# Side-chain swaps in a minibinder against a HicB-like antitoxin

The target was the HicB-like antitoxin of toxin-antitoxin system domain-containing protein from Candidatus Roizmanbacteria, possibly a single domain of it.

Target sequence: MLKRSEKVAQYDLTIKIEPQKDGGYLALCPEWSDCYAQGDTVDEAVLEITSVAQSLIDLYKEEGLEIPLKVKSKVNIANLFSIPIISTA

Starting binder: HILELFERLLEEVAPGMDEEDKKKIREIAEQMRKMDEESYRKAKKILEELQKEFDDRNIRREFNILQSILDLYYRLKKEKEEQ

The predicted pose of the binder on its target:
């Protein structure tokens, strides 16, 4: 009998990067308004929103909430990123 | 459980803070218990001010998460009030 105590799920996180007036960058998810993060560089902002997304997914699952990572994005390609998010089930 | 997680994360950042910053942390908790739109905006502003004070990446990451949890909590509270 195979043990399957945990299942890995993958979500596509569509992000948009916006420069901030005071310097730094805001990473946001157009389809998931709770999910955003700031960083000093574009790379940092991407890392930060990835971490936030992982924490929110875990929290949503603990609370029995539906994860809203489904939908078409209309942002242009230059500002659109897809990041795989791995979560334990 | 959302408010409990928020308070736990606040406790994780609090040890590196002086008394003025800890007072701001308590103000955020007070505003979250009310959680009307004005209280939400005030809590967000205080949290953003604290986030700018700290350069430690681990503390900054926790503040990023706290911002998202605050938004989630407010949105869920609004949805319950509209029912």
């Amino acid at each position: 009998m195979l043990k399957r105590s945990e299942k890995v799920a993958q979500y596509d996180l569509t992000i948009k990067i916006e420069p901030q007036k005071d310097g730094g960058y805001l990473a946001l998810c157009p389809e998931w308004s709770d999910c955003y993060a700031q960083g000093d560089t574009v790379d940092e902002a991407v890392l930060e929103i990835t971490s936030v997304a992982q924490s929110l997914i875990d929290l949503y699952k603990e609370e029995g909430l539906e994860i809203p990572l489904k939908v078409k994005s209309k942002v242009n390609i230059a500002n659109l990123f897809s990041i795989p998010i791995i979560s334990t089930a | 459980h959302i408010l409990e997680l928020f308070e736990r994360l606040l406790e994780e950042v609090a040890p590196g803070m002086d008394e003025e910053d800890k007072k701001k942390i308590r103000e955020i908790a007070e505003q979250m218990r009310k959680m009307d739109e004005e209280s939400y905006r005030k809590a967000k502003k205080i949290l953003e001010e604290l986030q700018k004070e700290f350069d430690d990446r681990n503390i900054r990451r926790e503040f990023n998460i706290l911002q998202s949890i605050l938004d989630l909590y407010y949105r869920l509270k609004k949805e319950k009030e509209e029912q």

All structures and outcomes here were computer predictions, with nothing measured in a lab.

## Around the target's Tyr36 and Asp34

The first variant was p.Asp71Asn, in the binder's helix 4, where Asp71 had packed against and hydrogen-bonded to the target's Tyr36. Predicted affinity stayed about the same. Asn71 bonded to the target's Asp34 instead, perhaps an even trade, and the starting binder remained the working design.

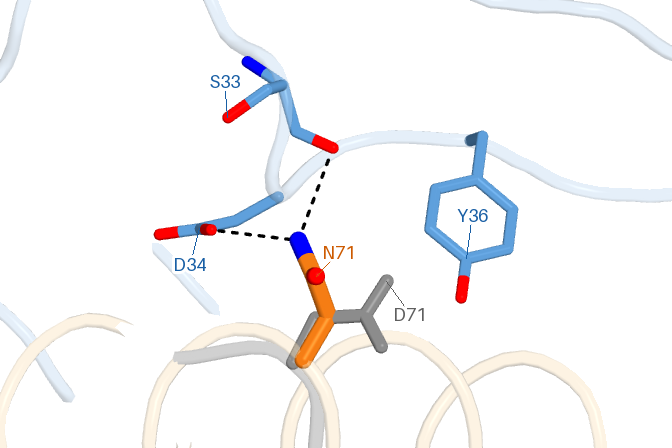
The p.Asp71Asn swap near Ser33, Asp34 and Tyr36, with the old side chain gray, the new one orange and target residues blue. Dashes in these pictures mark polar contacts in a single prediction; the description keeps to bonds found in a majority of the models.

In helix 3, p.Lys44Gln replaced a lysine that also hydrogen-bonded to the target's Tyr36. The model saw no real difference, and the swap was not kept. Gln44 only grazed the ring, suggesting that the bond had mattered little.

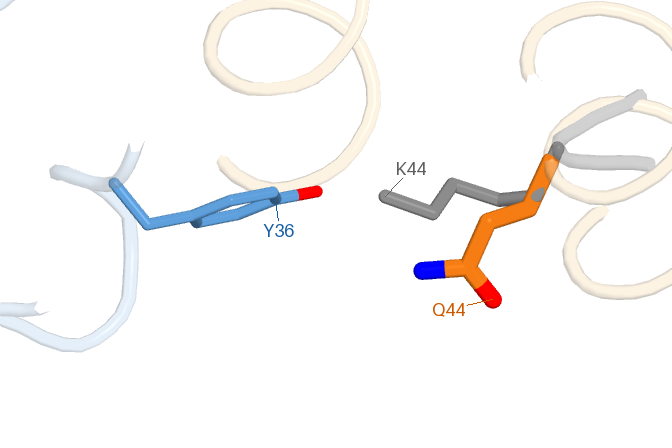
The p.Lys44Gln swap beside the target's Tyr36.

## Along the binder's helix 4

Next came p.Arg60Leu, p.Asn64Glu and p.Leu72Phe together. On the target, Arg60 had formed salt bridges with Asp40 and Glu44, Asn64 had packed on Ala37 and bonded to Glu48 and the Gln38 backbone, and Leu72 had rested against Asp34, Leu59 and Tyr60. This variant was far less likely to bind, by the model, and was dropped. It had no reliable pose to inspect. Losing a positive charge and adding a negative one beside an acidic patch was a plausible cause, though no swap was isolated.

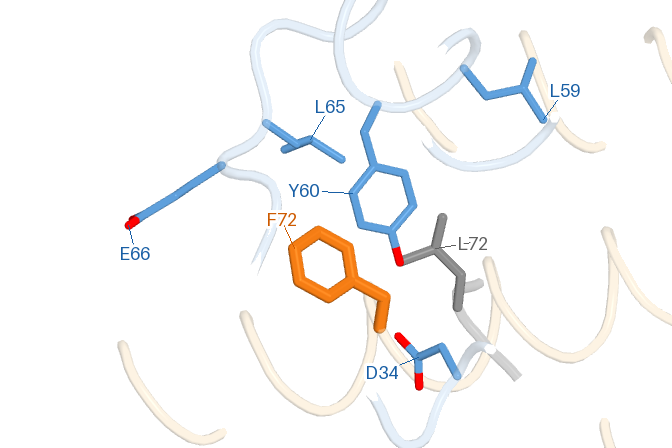
The p.Leu72Phe swap among the target's Asp34, Leu59, Tyr60 and Leu65.

With p.Arg61Leu, the binder gave up an arginine that lay against the target's Glu48 and Ser51 and made a salt bridge to that glutamate. Predicted affinity held level, so the working design stood. Leu61 preserved the packing, while the binder's Asp55 came near the like-charged target Asp40. The salt bridge appeared dispensable.

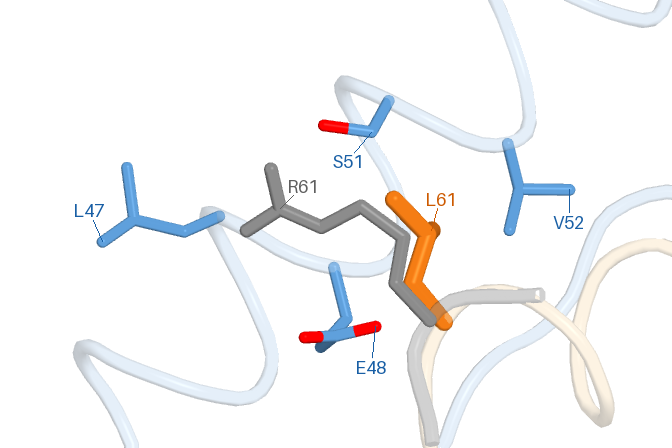
The p.Arg61Leu swap near the target's Leu47, Glu48, Ser51 and Val52.

One turn earlier, p.Arg57Ala removed packing and a salt bridge with the target's Glu44. The variant was about as likely to bind, by the model, and was set aside. Ala57 made no lasting contact, but the binder's Arg60 also paired with Glu44 and may have sufficed.

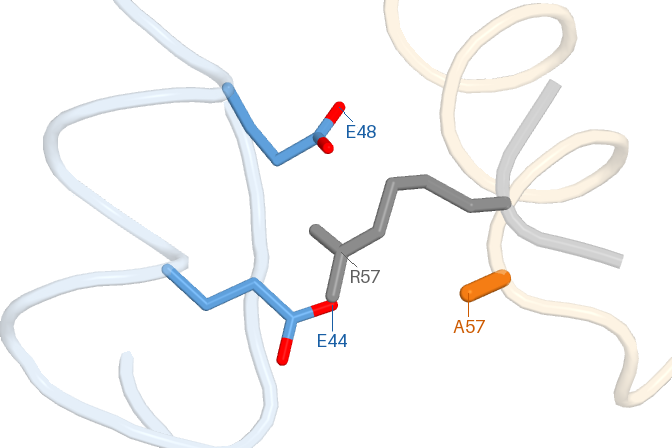
The p.Arg57Ala swap opposite the target's Glu44 and Glu48.

Another variant combined p.Arg57Thr, p.Gln67Glu and p.Asp71Asn. Arg57 had paired with the target's Glu44, while Gln67 and Asp71 had both leaned on its Tyr36. Predicted affinity decreased, and none was kept. The model could not settle on a pose. Since Asn71 and a shortened residue 57 had each been tolerated, suspicion fell on Glu67 facing an acidic target, although the combination could have been responsible.

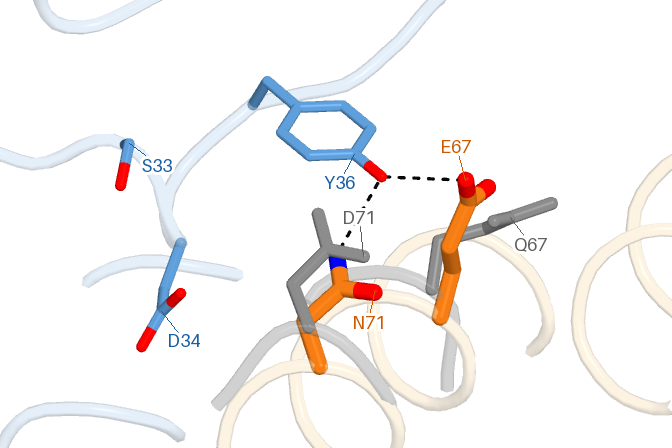
The p.Asp71Asn and p.Gln67Glu swaps near the target's Ser33, Asp34 and Tyr36.

## The target's strand at Ala37 and Gln38

The swap p.Asn64Tyr put a ring in place of the asparagine that touched the target's Ala37 and bonded to its Glu48 and Gln38 backbone. Predicted affinity was essentially unchanged, and Asn64 stayed. Tyr64 retained the backbone bond and spread over target residues Tyr36 to Gln38, but lost the Glu48 bond. Elsewhere, the binder's His1, Arg57 and Gln67 gained contacts while its Ile2 lost its packing, so the changes may have cancelled.

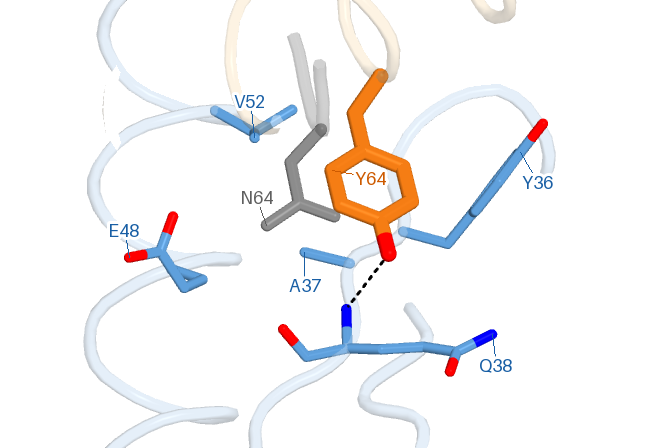
The p.Asn64Tyr swap among the target's Tyr36, Ala37, Gln38 and Glu48.

Back in helix 3, p.Gln51Phe changed a residue with no consistent target contact. This variant was more likely to bind, by the model, and became the working design. Phe51 packed against the target's Gln38. A broad, flat ring can cover surface that a flexible glutamine leaves exposed, which probably explained the gain.

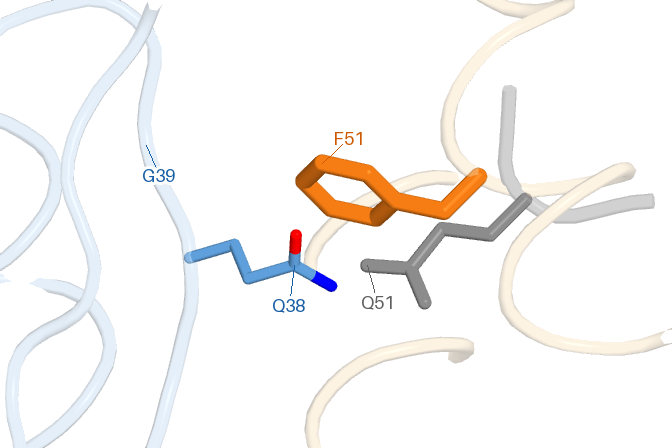
The p.Gln51Phe swap beside the target's Gln38 and Gly39.

Then p.Arg61His, p.Asn64Ile and p.Gln67Trp were made together. On the target, Arg61 had engaged Glu48 and Ser51, Asn64 had held Ala37 and the Gln38 backbone, and Gln67 had packed on Tyr36 and bonded to Gln38. Predicted affinity decreased sharply, and the variant was discarded. No dependable pose emerged. Isoleucine's side chain could not make the backbone bond shared by asparagine and tyrosine, and tryptophan may have crowded the strand, but neither idea was tested alone.

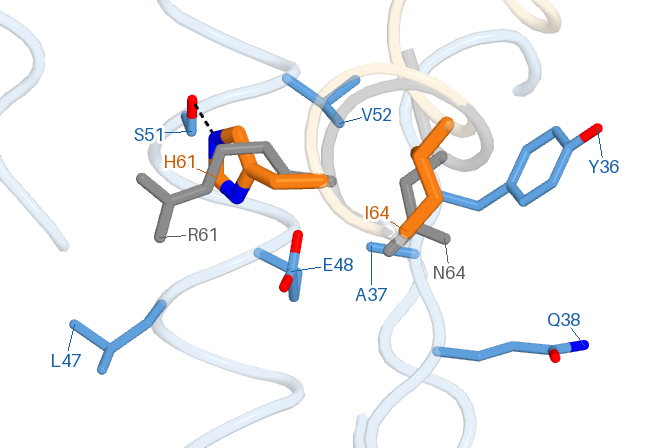
The p.Asn64Ile and p.Arg61His swaps near the target's Ala37, Gln38, Glu48 and Ser51.

## The target's Asp34, Leu59 and Glu63

The next variant carried p.His1Ser, p.Ile69Val and p.Asp71Ser. His1, at the binder's tip, had rested on the target's Glu63, Ile69 had brushed its Leu59, and Asp71 had packed on and bonded to its Tyr36. Predicted affinity increased, and all three entered the working design.

Ser71 now bonded to and packed against the target's Asp34, while Ser1 and Val69 made only glancing contacts. The binder's Asn64 regained its bond to the target's Glu48, and its Lys44 let go of Tyr36. A small hydroxyl may have suited Asp34, but Asn71 had bonded there without benefit, so the credit belonged to the set.

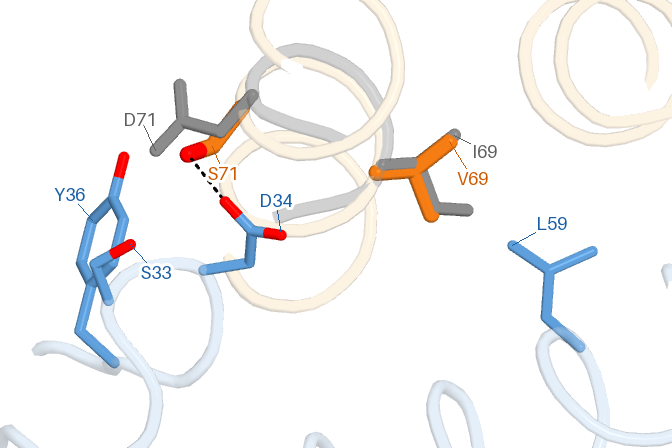
The p.Asp71Ser and p.Ile69Val swaps near the target's Asp34, Tyr36 and Leu59.

After that came p.Arg57Ser, p.Gln67Tyr and p.Leu72Phe. On the target, Arg57 by now only skimmed Leu47 and Glu48, Gln67 contacted Tyr36 and Gln38, and Leu72 sat against Asp34, Tyr60 and Leu65. The model rated this variant far less likely to bind, and it went no further.

Ser57 had no stable partner, and Tyr67 stayed on the target's Tyr36 without the Gln38 bond. Phe72 met the target's Leu59, Tyr60 and Leu65, but neither it nor Ser71 packed on Asp34. Phe72 had now appeared in two steep declines, hinting that it was too bulky, though it was never tried alone.

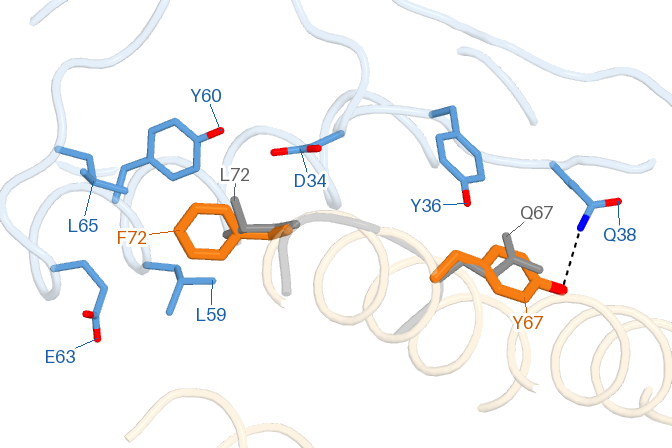
The p.Leu72Phe and p.Gln67Tyr swaps near the target's Asp34, Tyr36, Leu59 and Tyr60.

## The edges of the interface

The swap p.Arg57Asp reversed the charge of the residue skimming the target's Leu47 and Glu48. Predicted affinity hardly moved, and Arg57 was retained. Asp57 sat near the like-charged target Glu44 without evident cost, probably because this position was peripheral.

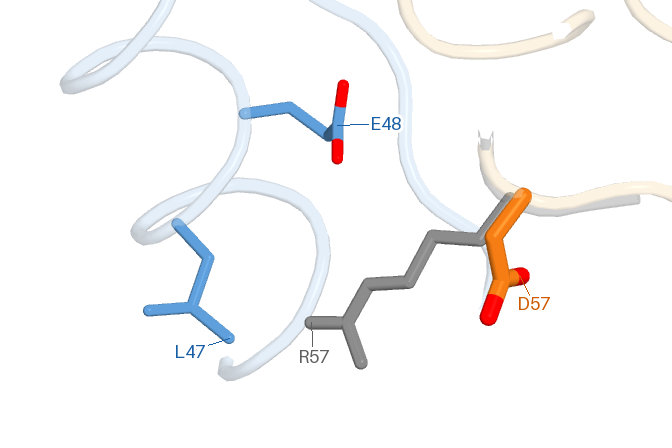
The p.Arg57Asp swap opposite the target's Leu47 and Glu48.

A further variant joined p.Ile2Pro, p.Tyr40Phe and p.Phe51Ala. Ile2, in helix 1, had packed on the target's Leu59 and Glu63. In helix 3, Tyr40 had grazed the target's Tyr36 and Phe51 had covered its Gln38. A large decrease in predicted affinity ruled the variant out. Pro2 kept the same partners, but Phe40 and Ala51 made no steady contact. Losing the ring at 51 fitted its earlier benefit, although proline could also have disturbed helix 1.

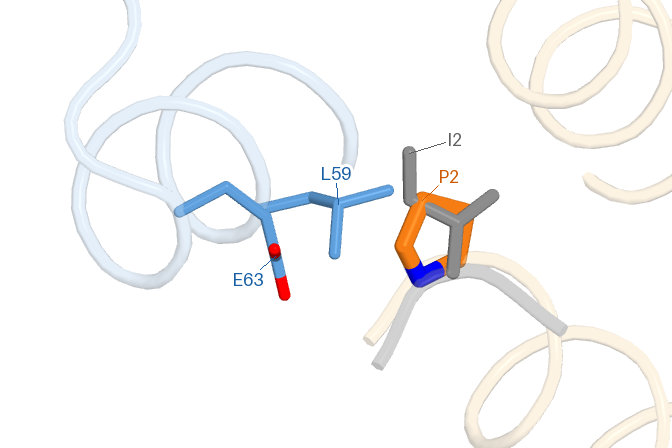
The p.Ile2Pro swap beside the target's Leu59 and Glu63.

On its own, p.Gln67Met replaced the glutamine that packed on the target's Tyr36 and bonded to its Gln38. Binding was about equally likely, by the model, and Gln67 stayed. Met67 kept only the packing, suggesting that a slender, uncharged side chain was enough.

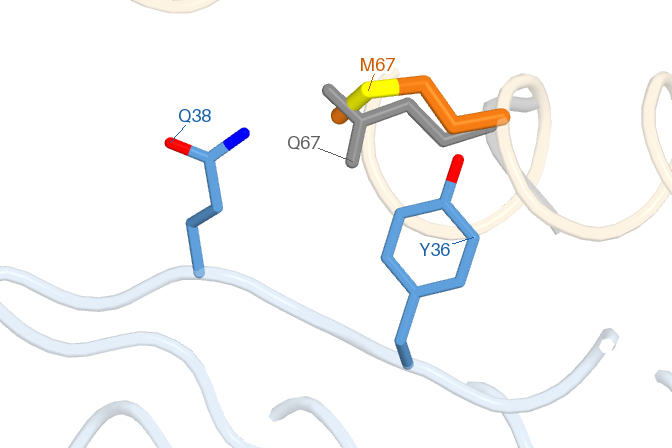
The p.Gln67Met swap near the target's Tyr36 and Gln38.

## The target's Glu48 and the loop at Asp34

Position 61 was revisited with p.Arg61Thr, removing the arginine's packing on the target's Glu48 and Ser51 and its Glu48 salt bridge. Predicted affinity increased, and Thr61 joined the working design. It hydrogen-bonded to that same glutamate. Leucine had brought no gain in the earlier background, so the advantage perhaps lay in a short polar group that reached Glu48 without a long chain having to be held still.

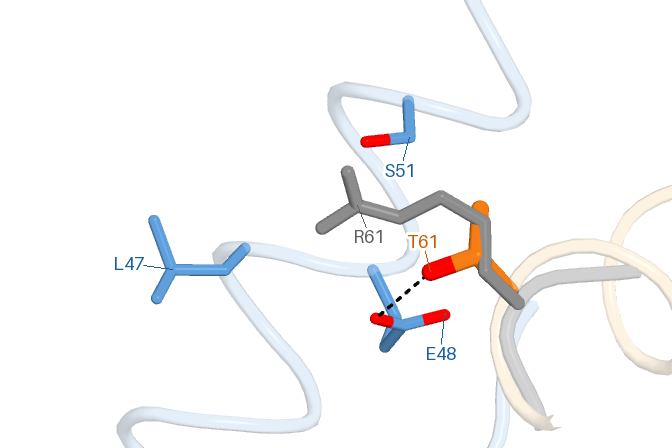
The p.Arg61Thr swap near the target's Leu47, Glu48 and Ser51.

Farther along helix 4, p.Arg75His changed an arginine that formed a salt bridge with the target's Asp34 and a hydrogen bond with its Tyr60. The variant was less likely to bind, by the model, so Arg75 remained. His75 still bonded to and packed on Asp34 but missed Tyr60, and the binder's Leu72 slipped off the target's Leu65. Shorter and mostly uncharged, histidine apparently could not span the site.

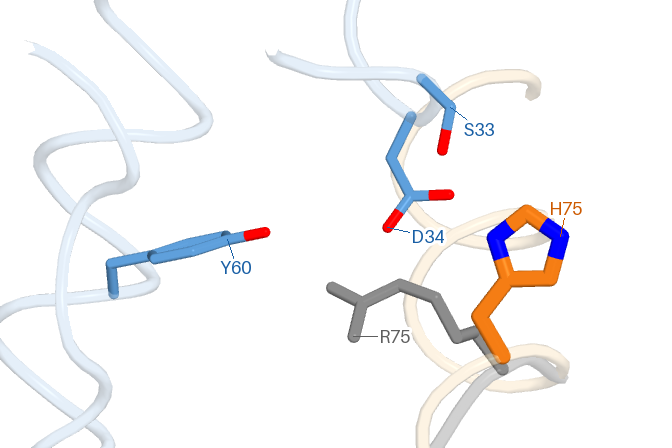
The p.Arg75His swap near the target's Ser33, Asp34 and Tyr60.

With p.Ser71Arg, a long cation replaced the serine nestled against and bonded to the target's Asp34. Predicted affinity was little altered, and Ser71 was kept. Arg71 bonded to the target's Ser33 backbone and lay across Ser33, Asp34 and Tyr36. It formed no salt bridge, which may be why its charge added nothing.

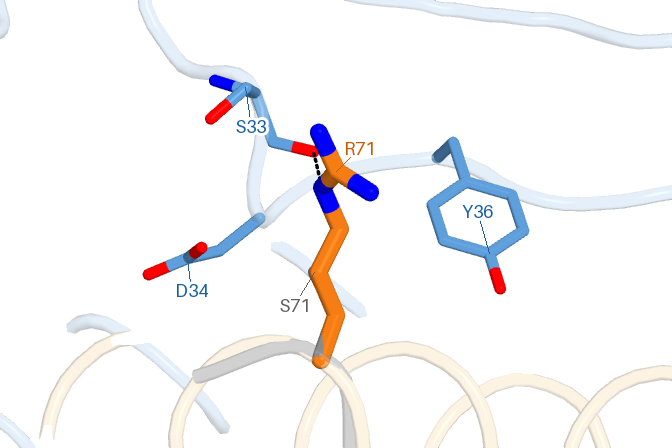
The p.Ser71Arg swap beside the target's Ser33, Asp34 and Tyr36.

## The target's helix and the binder's helix 1

The swaps p.Ile2Leu, p.Ile65Lys and p.Leu76Ile were tried together. On the target, Ile2 had packed on Leu59 and Glu63, Ile65 on Val52 and Ser55, and Leu76 on Leu65. Predicted affinity decreased, leaving the working design as it was.

Ile76 kept its partner, but Leu2 lost the target's Glu63 and Lys65 lost its Val52. The binder's Ser1 backbone bond to Glu63 and Val69 packing on Leu59 also disappeared. Putting a charge at a nonpolar contact was a likely contributor, though not separable from the other swaps.

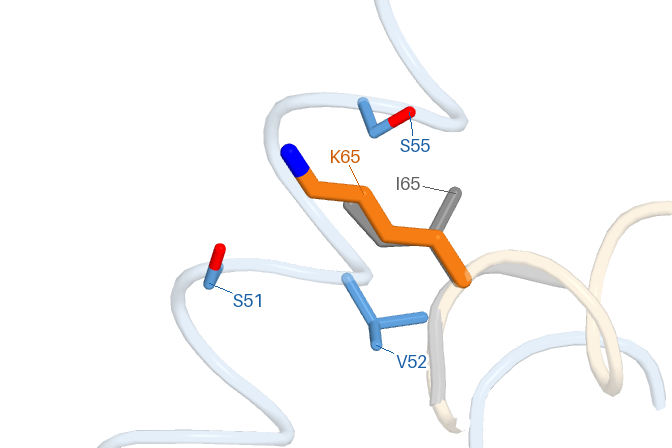
The p.Ile65Lys swap opposite the target's Ser51, Val52 and Ser55.

In helix 1, p.Leu10Ala trimmed a residue that had no regular contact with the target. By the model, this variant was less likely to bind, and Leu10 stayed. Ala10 made no contact either, yet the binder's Val69 came off the target's Leu59. Direct contacts did not explain this; Leu10 may have braced the binder's helices.

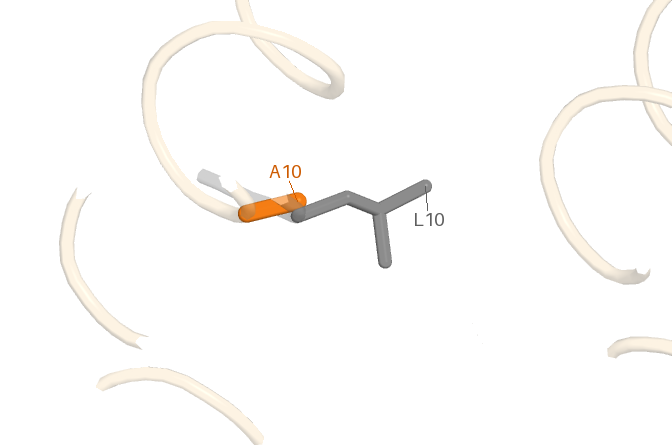
The p.Leu10Ala swap, with no target residue close enough to be drawn.

## What this target wants from a binder

The best design overall carried p.His1Ser, p.Gln51Phe, p.Arg61Thr, p.Ile69Val and p.Asp71Ser. It had a confidently modelled interface and was far more likely to bind than the start, by the model.

Final binder: SILELFERLLEEVAPGMDEEDKKKIREIAEQMRKMDEESYRKAKKILEELFKEFDDRNIRTEFNILQSVLSLYYRLKKEKEEQ

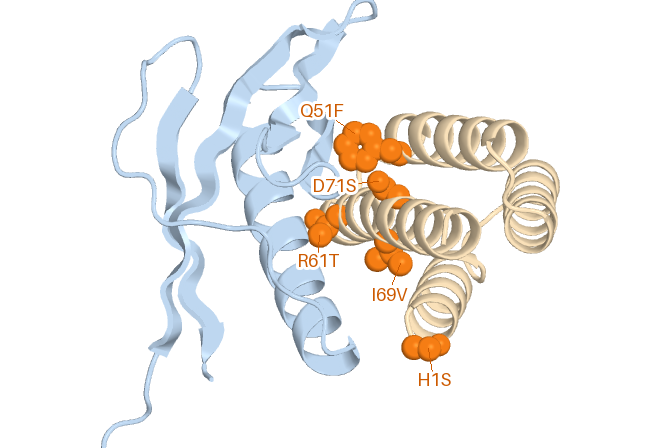
The final complex, with the target pale blue, the binder pale orange and side chains that differ from the start as orange spheres.

The predictions favored a binder built around helix 4, with polar groups facing the target's acidic residues. Single swaps gave the clearest support for a short hydroxyl at binder position 61 against Glu48, arginine at 75 spanning Asp34 and Tyr60, and an aromatic ring at 51 in helix 3, covering Gln38 and Gly39.

With less direct evidence, they favored Arg60 against the target's Asp40 and Glu44, a side chain at 64 able to bond to its Gln38 backbone, and a slender neutral residue at 67 on its Tyr36. Ser68, never varied, bonded to the target's Asp34 and Tyr36 backbone. The binder's aliphatic Ile2, Leu5, Ile65, Val69, Leu72 and Leu76 covered the target's Val52, Leu59, Tyr60 and Leu65. Binder positions 44, 57 and 71 tolerated the single swaps tried.

The predictions argued against histidine at 75 and against trimming Leu10, despite its distance from the target. From combined swaps only, they also cautioned against losing Arg60, acids at 64 or 67, isoleucine at 64, lysine at 65 and large rings at 67 or 72.